# Designing a nanobody against a bacterial BRCT domain

Our target is a BRCT domain-containing protein from a Myxococcales bacterium, and we may be looking at just one domain of it. The site is a patch of helices and adjoining loops, where hydrophobic and charged side chains sit close together.

Here is the target: MSVQGKTICLIGEFDSQPRDELEFGLYDIGADVVKRVSKKVDFVIAGRDPGARADEARALGIPILGEADLDALFRGVSPDELIARAT

And here is the starting nanobody: QVQLVESGGGLVQAGGSLRLSCAASGSTFDSLFMGWYRQAPGKQRELVATIFSNGITNYADSVKGRFTISRDNAKNTVYLQMNSLKPEDTAVYYCRHFGLIGGRYRFYWGQGTQVTVSS

Predicted starting complex, target first:
């Protein structure tokens, strides 16, 4: 349902908020927010210009969501639904 | 700016009930999610329950079936109905809102309200 129990990595630049505030929001709703892409990551959320981190995610088969999807997550939209839309 | 005020805490015997309230006041606030956290002496603050703007709720395993989170959108208030209270529920309970003010994400904590459950 929510991101509770999901491991998430933010990559790239975020225009709407400092990265720390986004991470706190995700942490508050139960996500495990990590600093680097790895096989343990359930999905990444990419801002602008994510660079090599996006390539790492693709190589590992990790879904890549966008900044608009972050707002949806905070409103309670299921990550599974957002991942399905992205494919 | 937004201010959060908790109420409804107190001393109650095990098996009893309490209802916590958290009213938000101040600037226009588009609440994305609201929640209750608790912190017992010597322990880390832990998530108790969350309610999202779309109505989805989540609960910590330790309170499932006993606690119910709800909100009143017209009063911009979130509630925590706590039933079948146990001594391990003793803690300071904090309300938290996360939302948008002027297009920016903002989070706020309340000051906390003490809940003490005696055996």
């Amino acid at each position: 349902m929510s991101v509770q129990g999901k491991t998430i990595c933010l990559i790239g630049e975020f225009d709407s908020q400092p990265r720390d505030e986004l991470e706190f929001g995700l942490y508050d709703i139960g996500a495990d927010v990590v600093k680097r892409v790895s096989k343990k990551v359930d999905f990444v959320i990419a801002g602008r210009d994510p660079g090599a981190r996006a390539d790492e995610a693709r190589a590992l088969g990790i879904p890549i969501l966008g900044e608009a999807d972050l707002d949806a997550l905070f409103r309670g939209v299921s990550p599974d639904e957002l991942i399905a839309r992205a494919t | 700016q937004v201010q959060l005020v908790e109420s409804g805490g107190g001393l109650v015997q095990a098996g009893g009930s309490l209802r916590l309230s958290c009213a938000a006041s101040g600037s226009t606030f588009d609440s994305l999610f609201m929640g209750w956290y608790r912190q017992a002496p010597g322990k880390q603050r832990e998530l108790v329950a969350t309610i999202f703007s779309n109505g989805i709720t989540n609960y910590a395993d330790s309170v499932k079936g006993r606690f119910t989170i709800s909100r009143d959108n017209a009063k911009n208030t979130v509630y925590l109905q706590m039933n079948s209270l146990k001594p391990e529920d003793t803690a300071v309970y904090y309300c938290r809102h996360f939302g948008l003010i002027g297009g920016r994400y903002r989070f706020y904590w309340g000051q906390g309200t003490q809940v003490t459950v005696s055996s």

Numbering runs sequentially along each chain, without an antibody scheme. Every structure I describe, and every effect of a mutation, is computed rather than measured.

At the outset, the nanobody's Leu32, Phe33, Phe52, Phe98 and Tyr105 gather around target Phe74. Its Asp30 forms a salt bridge with target Arg75, while its Tyr37 and Arg96 engage target Asp28. We mutate the nanobody and compare each result with the working design, the best one so far.

## N54K and F107N

Taken together, N54K and F107N appear to disfavor predicted binding heavily. In CDR2, Asn54 hydrogen-bonds to the backbone of target Arg75 and Gly76, and in CDR3, Phe107 rests against target Phe24. The variant has no reliable bound structure. Lysine may be repelled by Arg75, or asparagine may be a poor substitute for the ring, but we cannot separate the two. We keep the starting design.

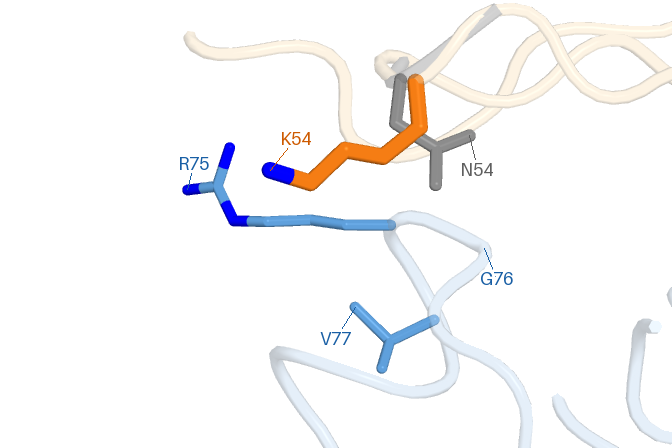
N54K beside target Arg75, Gly76 and Val77, with the old side chain gray, the new one orange and target residues blue. Only one of the repeated predictions is pictured each time, with dashes for its possible hydrogen bonds; the text follows the consensus of the predictions, so the two can differ.

## N54I

Introduce N54I and what you get is essentially no shift in predicted binding. Isoleucine gives up the hydrogen bond to target Gly76, but it keeps the backbone-to-backbone bond with Arg75 and lies against both residues. That packing may make up for the lost bond. Asn54 stays.

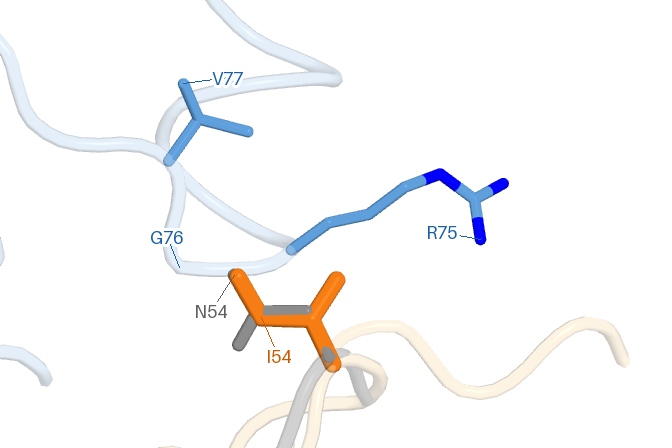
N54I with target Arg75, Gly76 and Val77.

## N54E

It seems from the prediction that the N54E variant binds less strongly than the working design. You might expect glutamate to pair with target Arg75, yet it only grazes that residue, and the hydrogen bonds made by Asn54 are gone. Perhaps a charge is hard to accommodate so close to the target's backbone. Again we keep Asn54.

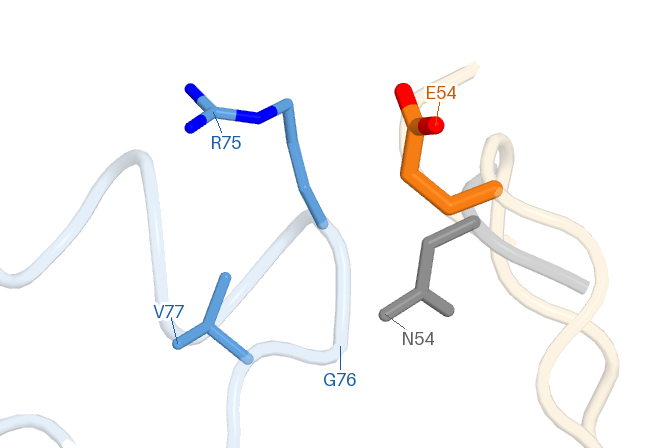
N54E next to target Arg75, Gly76 and Val77.

## L32V and F52K

The way I see it, L32V with F52K is a large loss for predicted binding. Leu32 in CDR1 covers target Phe74 and Arg75, and Phe52 in CDR2 spreads across those two, Ser2, Ile29 and Gly76. No dependable complex emerges. Valine shortens the reach and lysine brings a positive charge near Arg75, so either could be responsible. Neither goes forward.

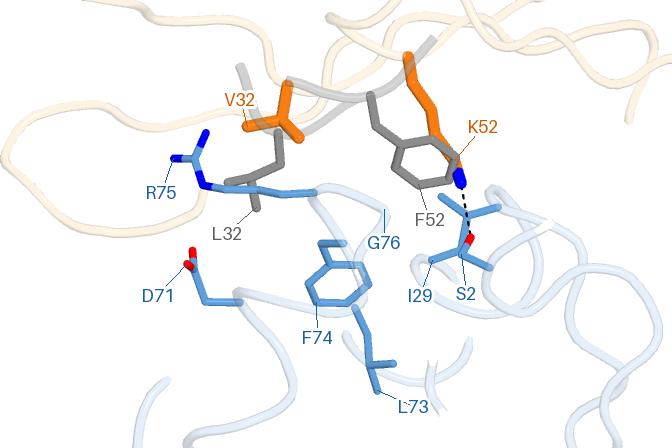
F52K and L32V near target Ile29, Phe74, Arg75 and Gly76.

## N58Q

The N58Q variant has been compared with the working design, and its predicted binding is better. Asn58 in CDR2 hydrogen-bonds to target Ser2. Glutamine keeps that bond and adds one to the backbone of target Ile29, plausibly because the same amide now sits on a longer arm. This becomes our working design.

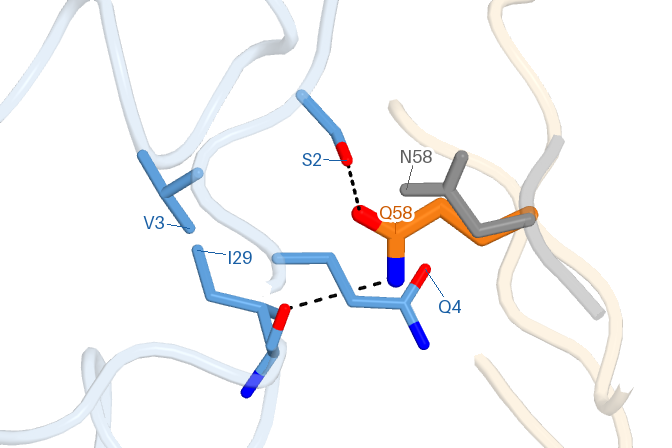
N58Q among target Ser2, Val3, Gln4 and Ile29.

## F52T

With F52T, predicted affinity will probably stay put. Threonine loses the ring's contact with target Phe74, keeps those with Ile29, Arg75 and Gly76, and hydrogen-bonds to the Arg75 backbone. Elsewhere, the nanobody's Thr50 replaces its Tyr37 in bonding to the backbone of target Asp28, and Gln58 loses its bonds to the target. The gains and losses seem to cancel, and we retain Phe52.

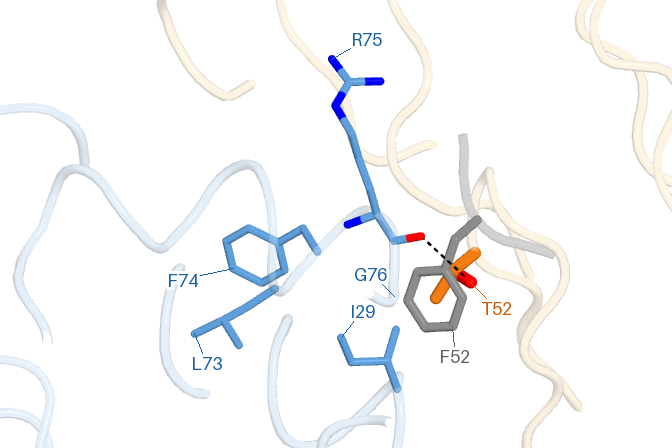
F52T with target Ile29, Phe74, Arg75 and Gly76.

## F52T and G99V

Taken as a pair, F52T and G99V appear to disfavor predicted binding strongly. Thr52 now lies only against target Gly76, and the nanobody's Phe98 loses target Gly25. Since F52T alone is neutral, suspicion falls on G99V, although neither glycine nor valine at this CDR3 position steadily touches the target. The loop may need glycine's flexibility or small size. We discard the pair.

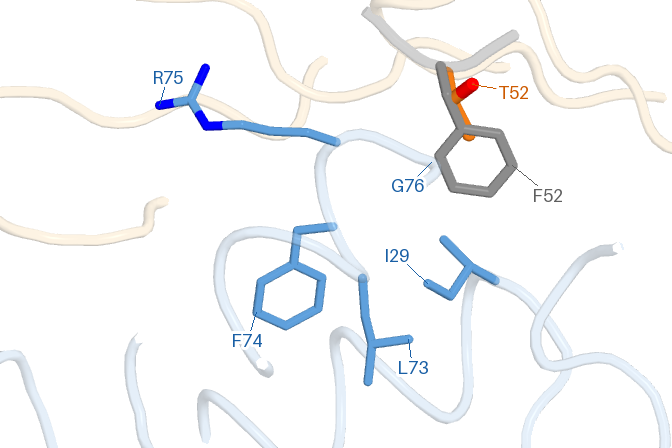
F52T, in the design that also carries G99V, beside target Ile29, Phe74, Arg75 and Gly76.

## F52L and S53R

Introduce F52L with S53R and you get a steep decline in predicted binding. In the working design, Phe52 covers target Ile29 and the stretch from Phe74 to Gly76, while Ser53 hydrogen-bonds to the Arg75 backbone. The variant has no trustworthy binding mode. A bulky positive side chain near Arg75 could be the trouble, but leucine is untested alone. The working design stands.

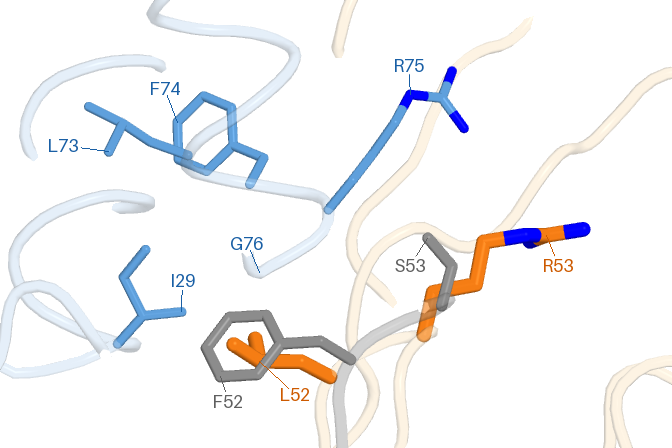
F52L and S53R near target Ile29, Phe74, Arg75 and Gly76.

## F33W and Y105W

It seems that the variant with F33W and Y105W binds less strongly than the working design, as modelled. In CDR1, Trp33 meets target Asp28, Ile29 and Phe74, just as Phe33 does. Trp105 keeps tyrosine's contacts with target Gln17, Leu22 and Phe74, but touches Asp71 without hydrogen-bonding to it. The nanobody's Phe98 and Phe107 also lose contacts, so the bigger rings may be displacing their neighbors. We adopt neither.

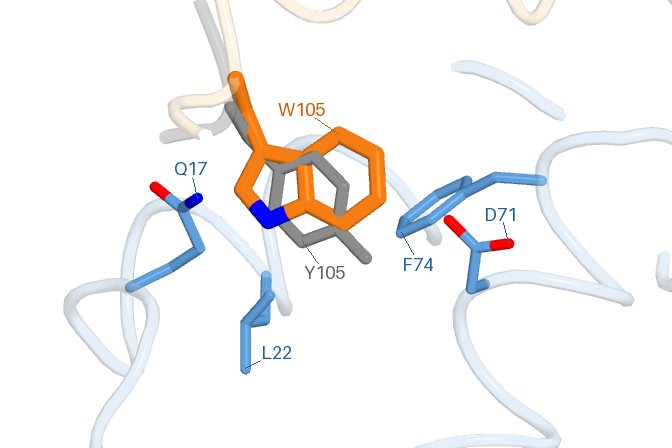
Y105W with target Gln17, Leu22, Asp71 and Phe74.

## F52T and F98L

The way I see it, F52T with F98L is a gain for predicted binding. Thr52 trades packing on target Ile29 and Phe74 for a hydrogen bond to the Arg75 backbone. Leu98 in CDR3 stays on target Phe74 but lets go of Gly25. The nanobody also gains contacts from Tyr37 to target Phe24, Thr50 to Asp28 and Ile56 to Gly76, while Gln58 loses its hydrogen bonds.

Because F52T alone is neutral, leucine seems to tip the balance, at least alongside threonine. Perhaps the two smaller side chains let the surfaces settle together. Both mutations join the working design.

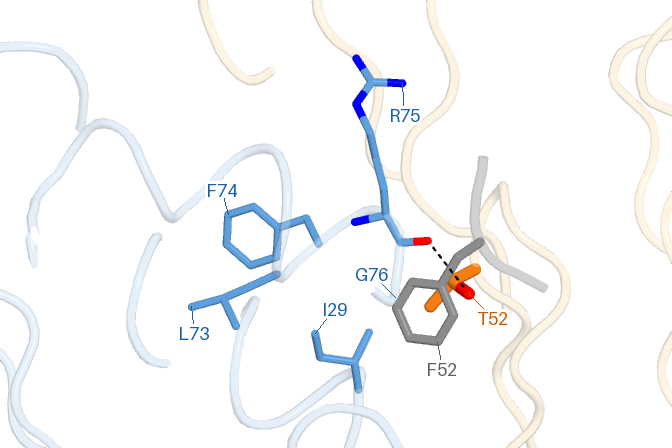
F52T, in the design that also carries F98L, beside target Ile29, Phe74, Arg75 and Gly76.

## F33L

Set against the working design, the F33L variant is predicted to bind far worse. Phe33 spans target Gly25, Asp28, Ile29 and Phe74, whereas leucine reaches only Asp28 and Ile29. Here a single mutation isolates the effect, and it suggests that this position needs a broad ring to cover the helix and still reach Phe74. Phe33 stays.

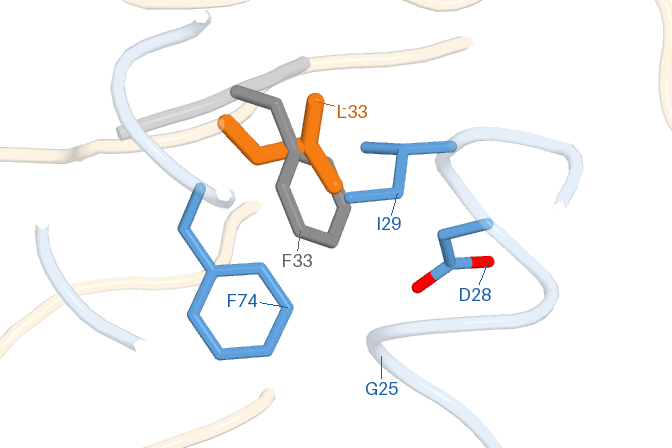
F33L among target Gly25, Asp28, Ile29 and Phe74.

## F33H and I56S

In the event of F33H plus I56S, predicted affinity will probably fall sharply. Histidine puts a smaller, more polar ring where Phe33 meets target Ile29 and Phe74, and serine removes the bulk that Ile56 in CDR2 lays against target Gly76. No convincing complex is found. Lost hydrophobic contact is a plausible cause at either position, and we keep both original residues.

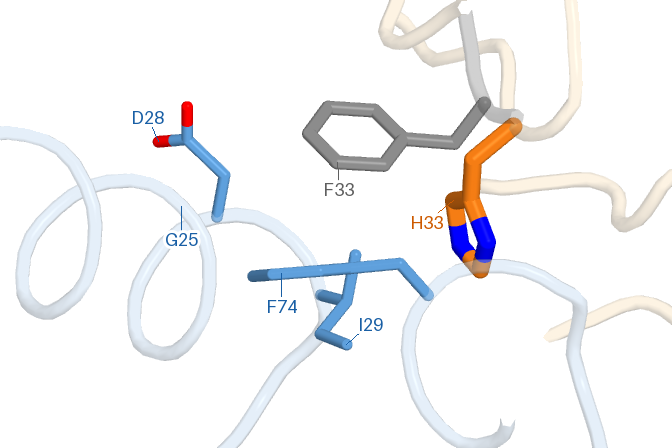
F33H with target Gly25, Asp28, Ile29 and Phe74.

## L32E and Y105V

Taken together, L32E and Y105V appear to disfavor predicted binding severely. Leu32 sits on target Phe74 and Arg75, while Tyr105 touches target Gln17, Leu22, Leu70 and Phe74 and hydrogen-bonds to Asp71. The variant's placement is too uncertain to read. Glutamate may suit the Phe74 surface poorly, and valine has neither tyrosine's reach nor its hydroxyl. We set both aside.

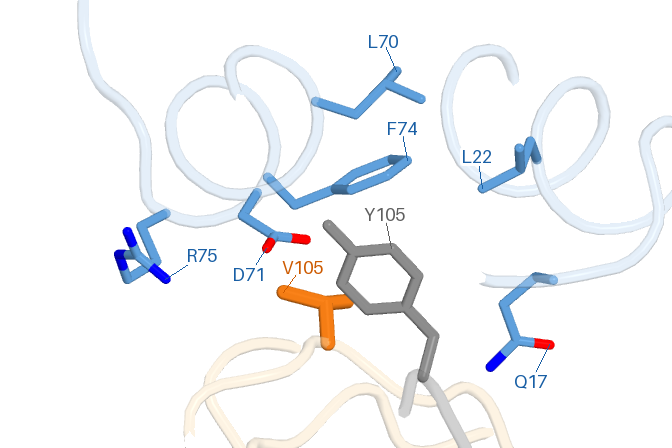
Y105V near target Gln17, Leu22, Leu70, Asp71 and Phe74.

## S53Q and R96N

Introduce S53Q with R96N and what you get is a decline in predicted binding. Position 53 only brushes target Arg75, before and after. In CDR3, Arg96 forms a salt bridge with target Asp28, whereas Asn96 just skims Ile29. The whole nanobody shifts, parting its Asp30 from target Arg75 and its Phe33 from Asp28 and Phe74. I suspect the arginine is an anchor, though S53Q may contribute. Neither mutation is kept.

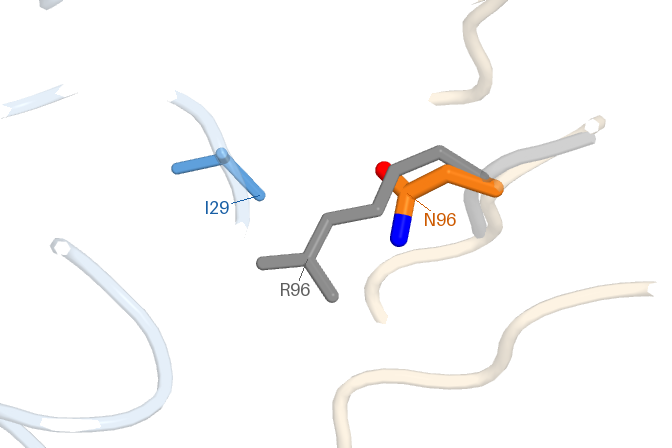
R96N near target Ile29, with the old binder laid onto the new pose.

## Q58N and Y105R

It seems that the variant with Q58N and Y105R binds more strongly than the working design, according to the prediction. Gln58 by now just rests on target Gln4. The restored asparagine instead hydrogen-bonds to the backbone of target Asp28 and lies against Ile29.

Arg105 gives up tyrosine's contacts with target Leu22 and Leu70, keeps Gln17 and Phe74, and forms salt bridges with Glu67 and Asp71. A long, positive side chain makes chemical sense beside two acids, but we cannot divide the credit between the mutations. Both enter the working design.

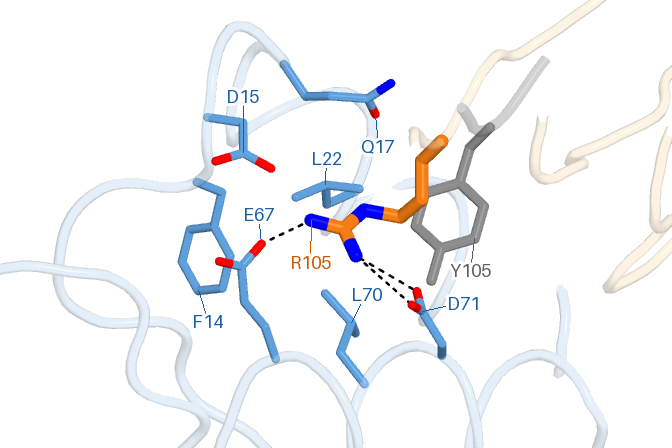
Y105R with target Gln17, Leu22, Glu67, Leu70 and Asp71.

## T52A and R105F

The way I see it, T52A with R105F is a major loss for predicted binding. Alanine lacks the hydroxyl of Thr52, which hydrogen-bonds to the backbone of target Arg75, and phenylalanine cannot make the salt bridges from Arg105 to target Glu67 and Asp71. No reliable complex results, and either loss might explain it. We keep Thr52 and Arg105.

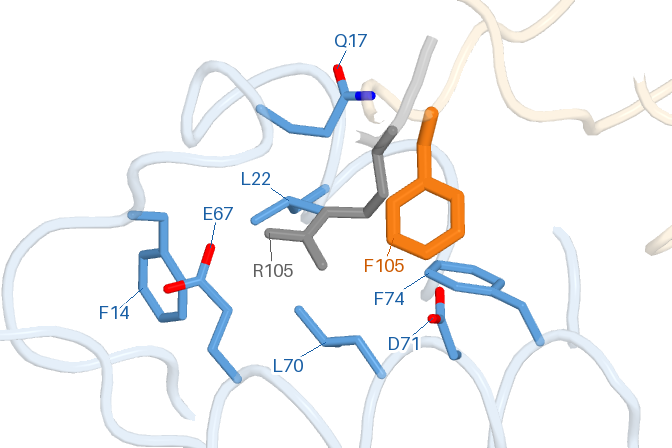
R105F beside target Gln17, Glu67, Asp71 and Phe74.

## The resulting nanobody

The best design overall is the one produced by Q58N and Y105R: QVQLVESGGGLVQAGGSLRLSCAASGSTFDSLFMGWYRQAPGKQRELVATITSNGITNYADSVKGRFTISRDNAKNTVYLQMNSLKPEDTAVYYCRHLGLIGGRRRFYWGQGTQVTVSS

It differs from the start by F52T, F98L and Y105R, since position 58 is asparagine again. It is predicted to bind far better than the starting nanobody, with a confidently modelled interface.

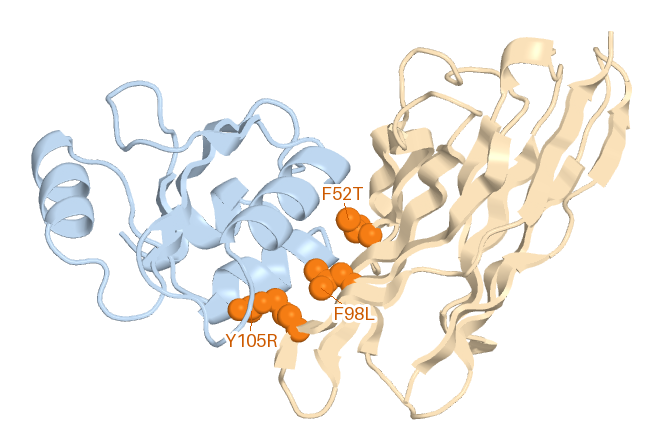
The whole final complex, with the target pale blue, the binder pale orange and the side chains that differ from the start as orange spheres.

## What this target wants from a binder

The predictions favor a hydrophobic center around target Phe74, supplied by the nanobody's Leu32, Phe33 and Leu98. The clearest case is phenylalanine at 33, where leucine falls far short. Around that center, they favor complementary charges: the nanobody's Asp30 facing target Arg75, Arg96 facing Asp28, and Arg105 facing Glu67 and Asp71, though none of these is tested alone.

In CDR2, the predictions favor compact, uncharged residues that hydrogen-bond to the target's backbone, with Thr52, Ser53 and Asn54 along Arg75 and Gly76. Isoleucine is tolerated at 54, and position 58 takes an amide whose best length may depend on its neighbors.

They argue against glutamate at 54 and probably valine at 99. More tentatively, since the evidence comes from paired mutations, they argue against positive charges at 52 to 54, tryptophans at 33 and 105, and side chains at 105 that cannot make a polar contact with target Asp71.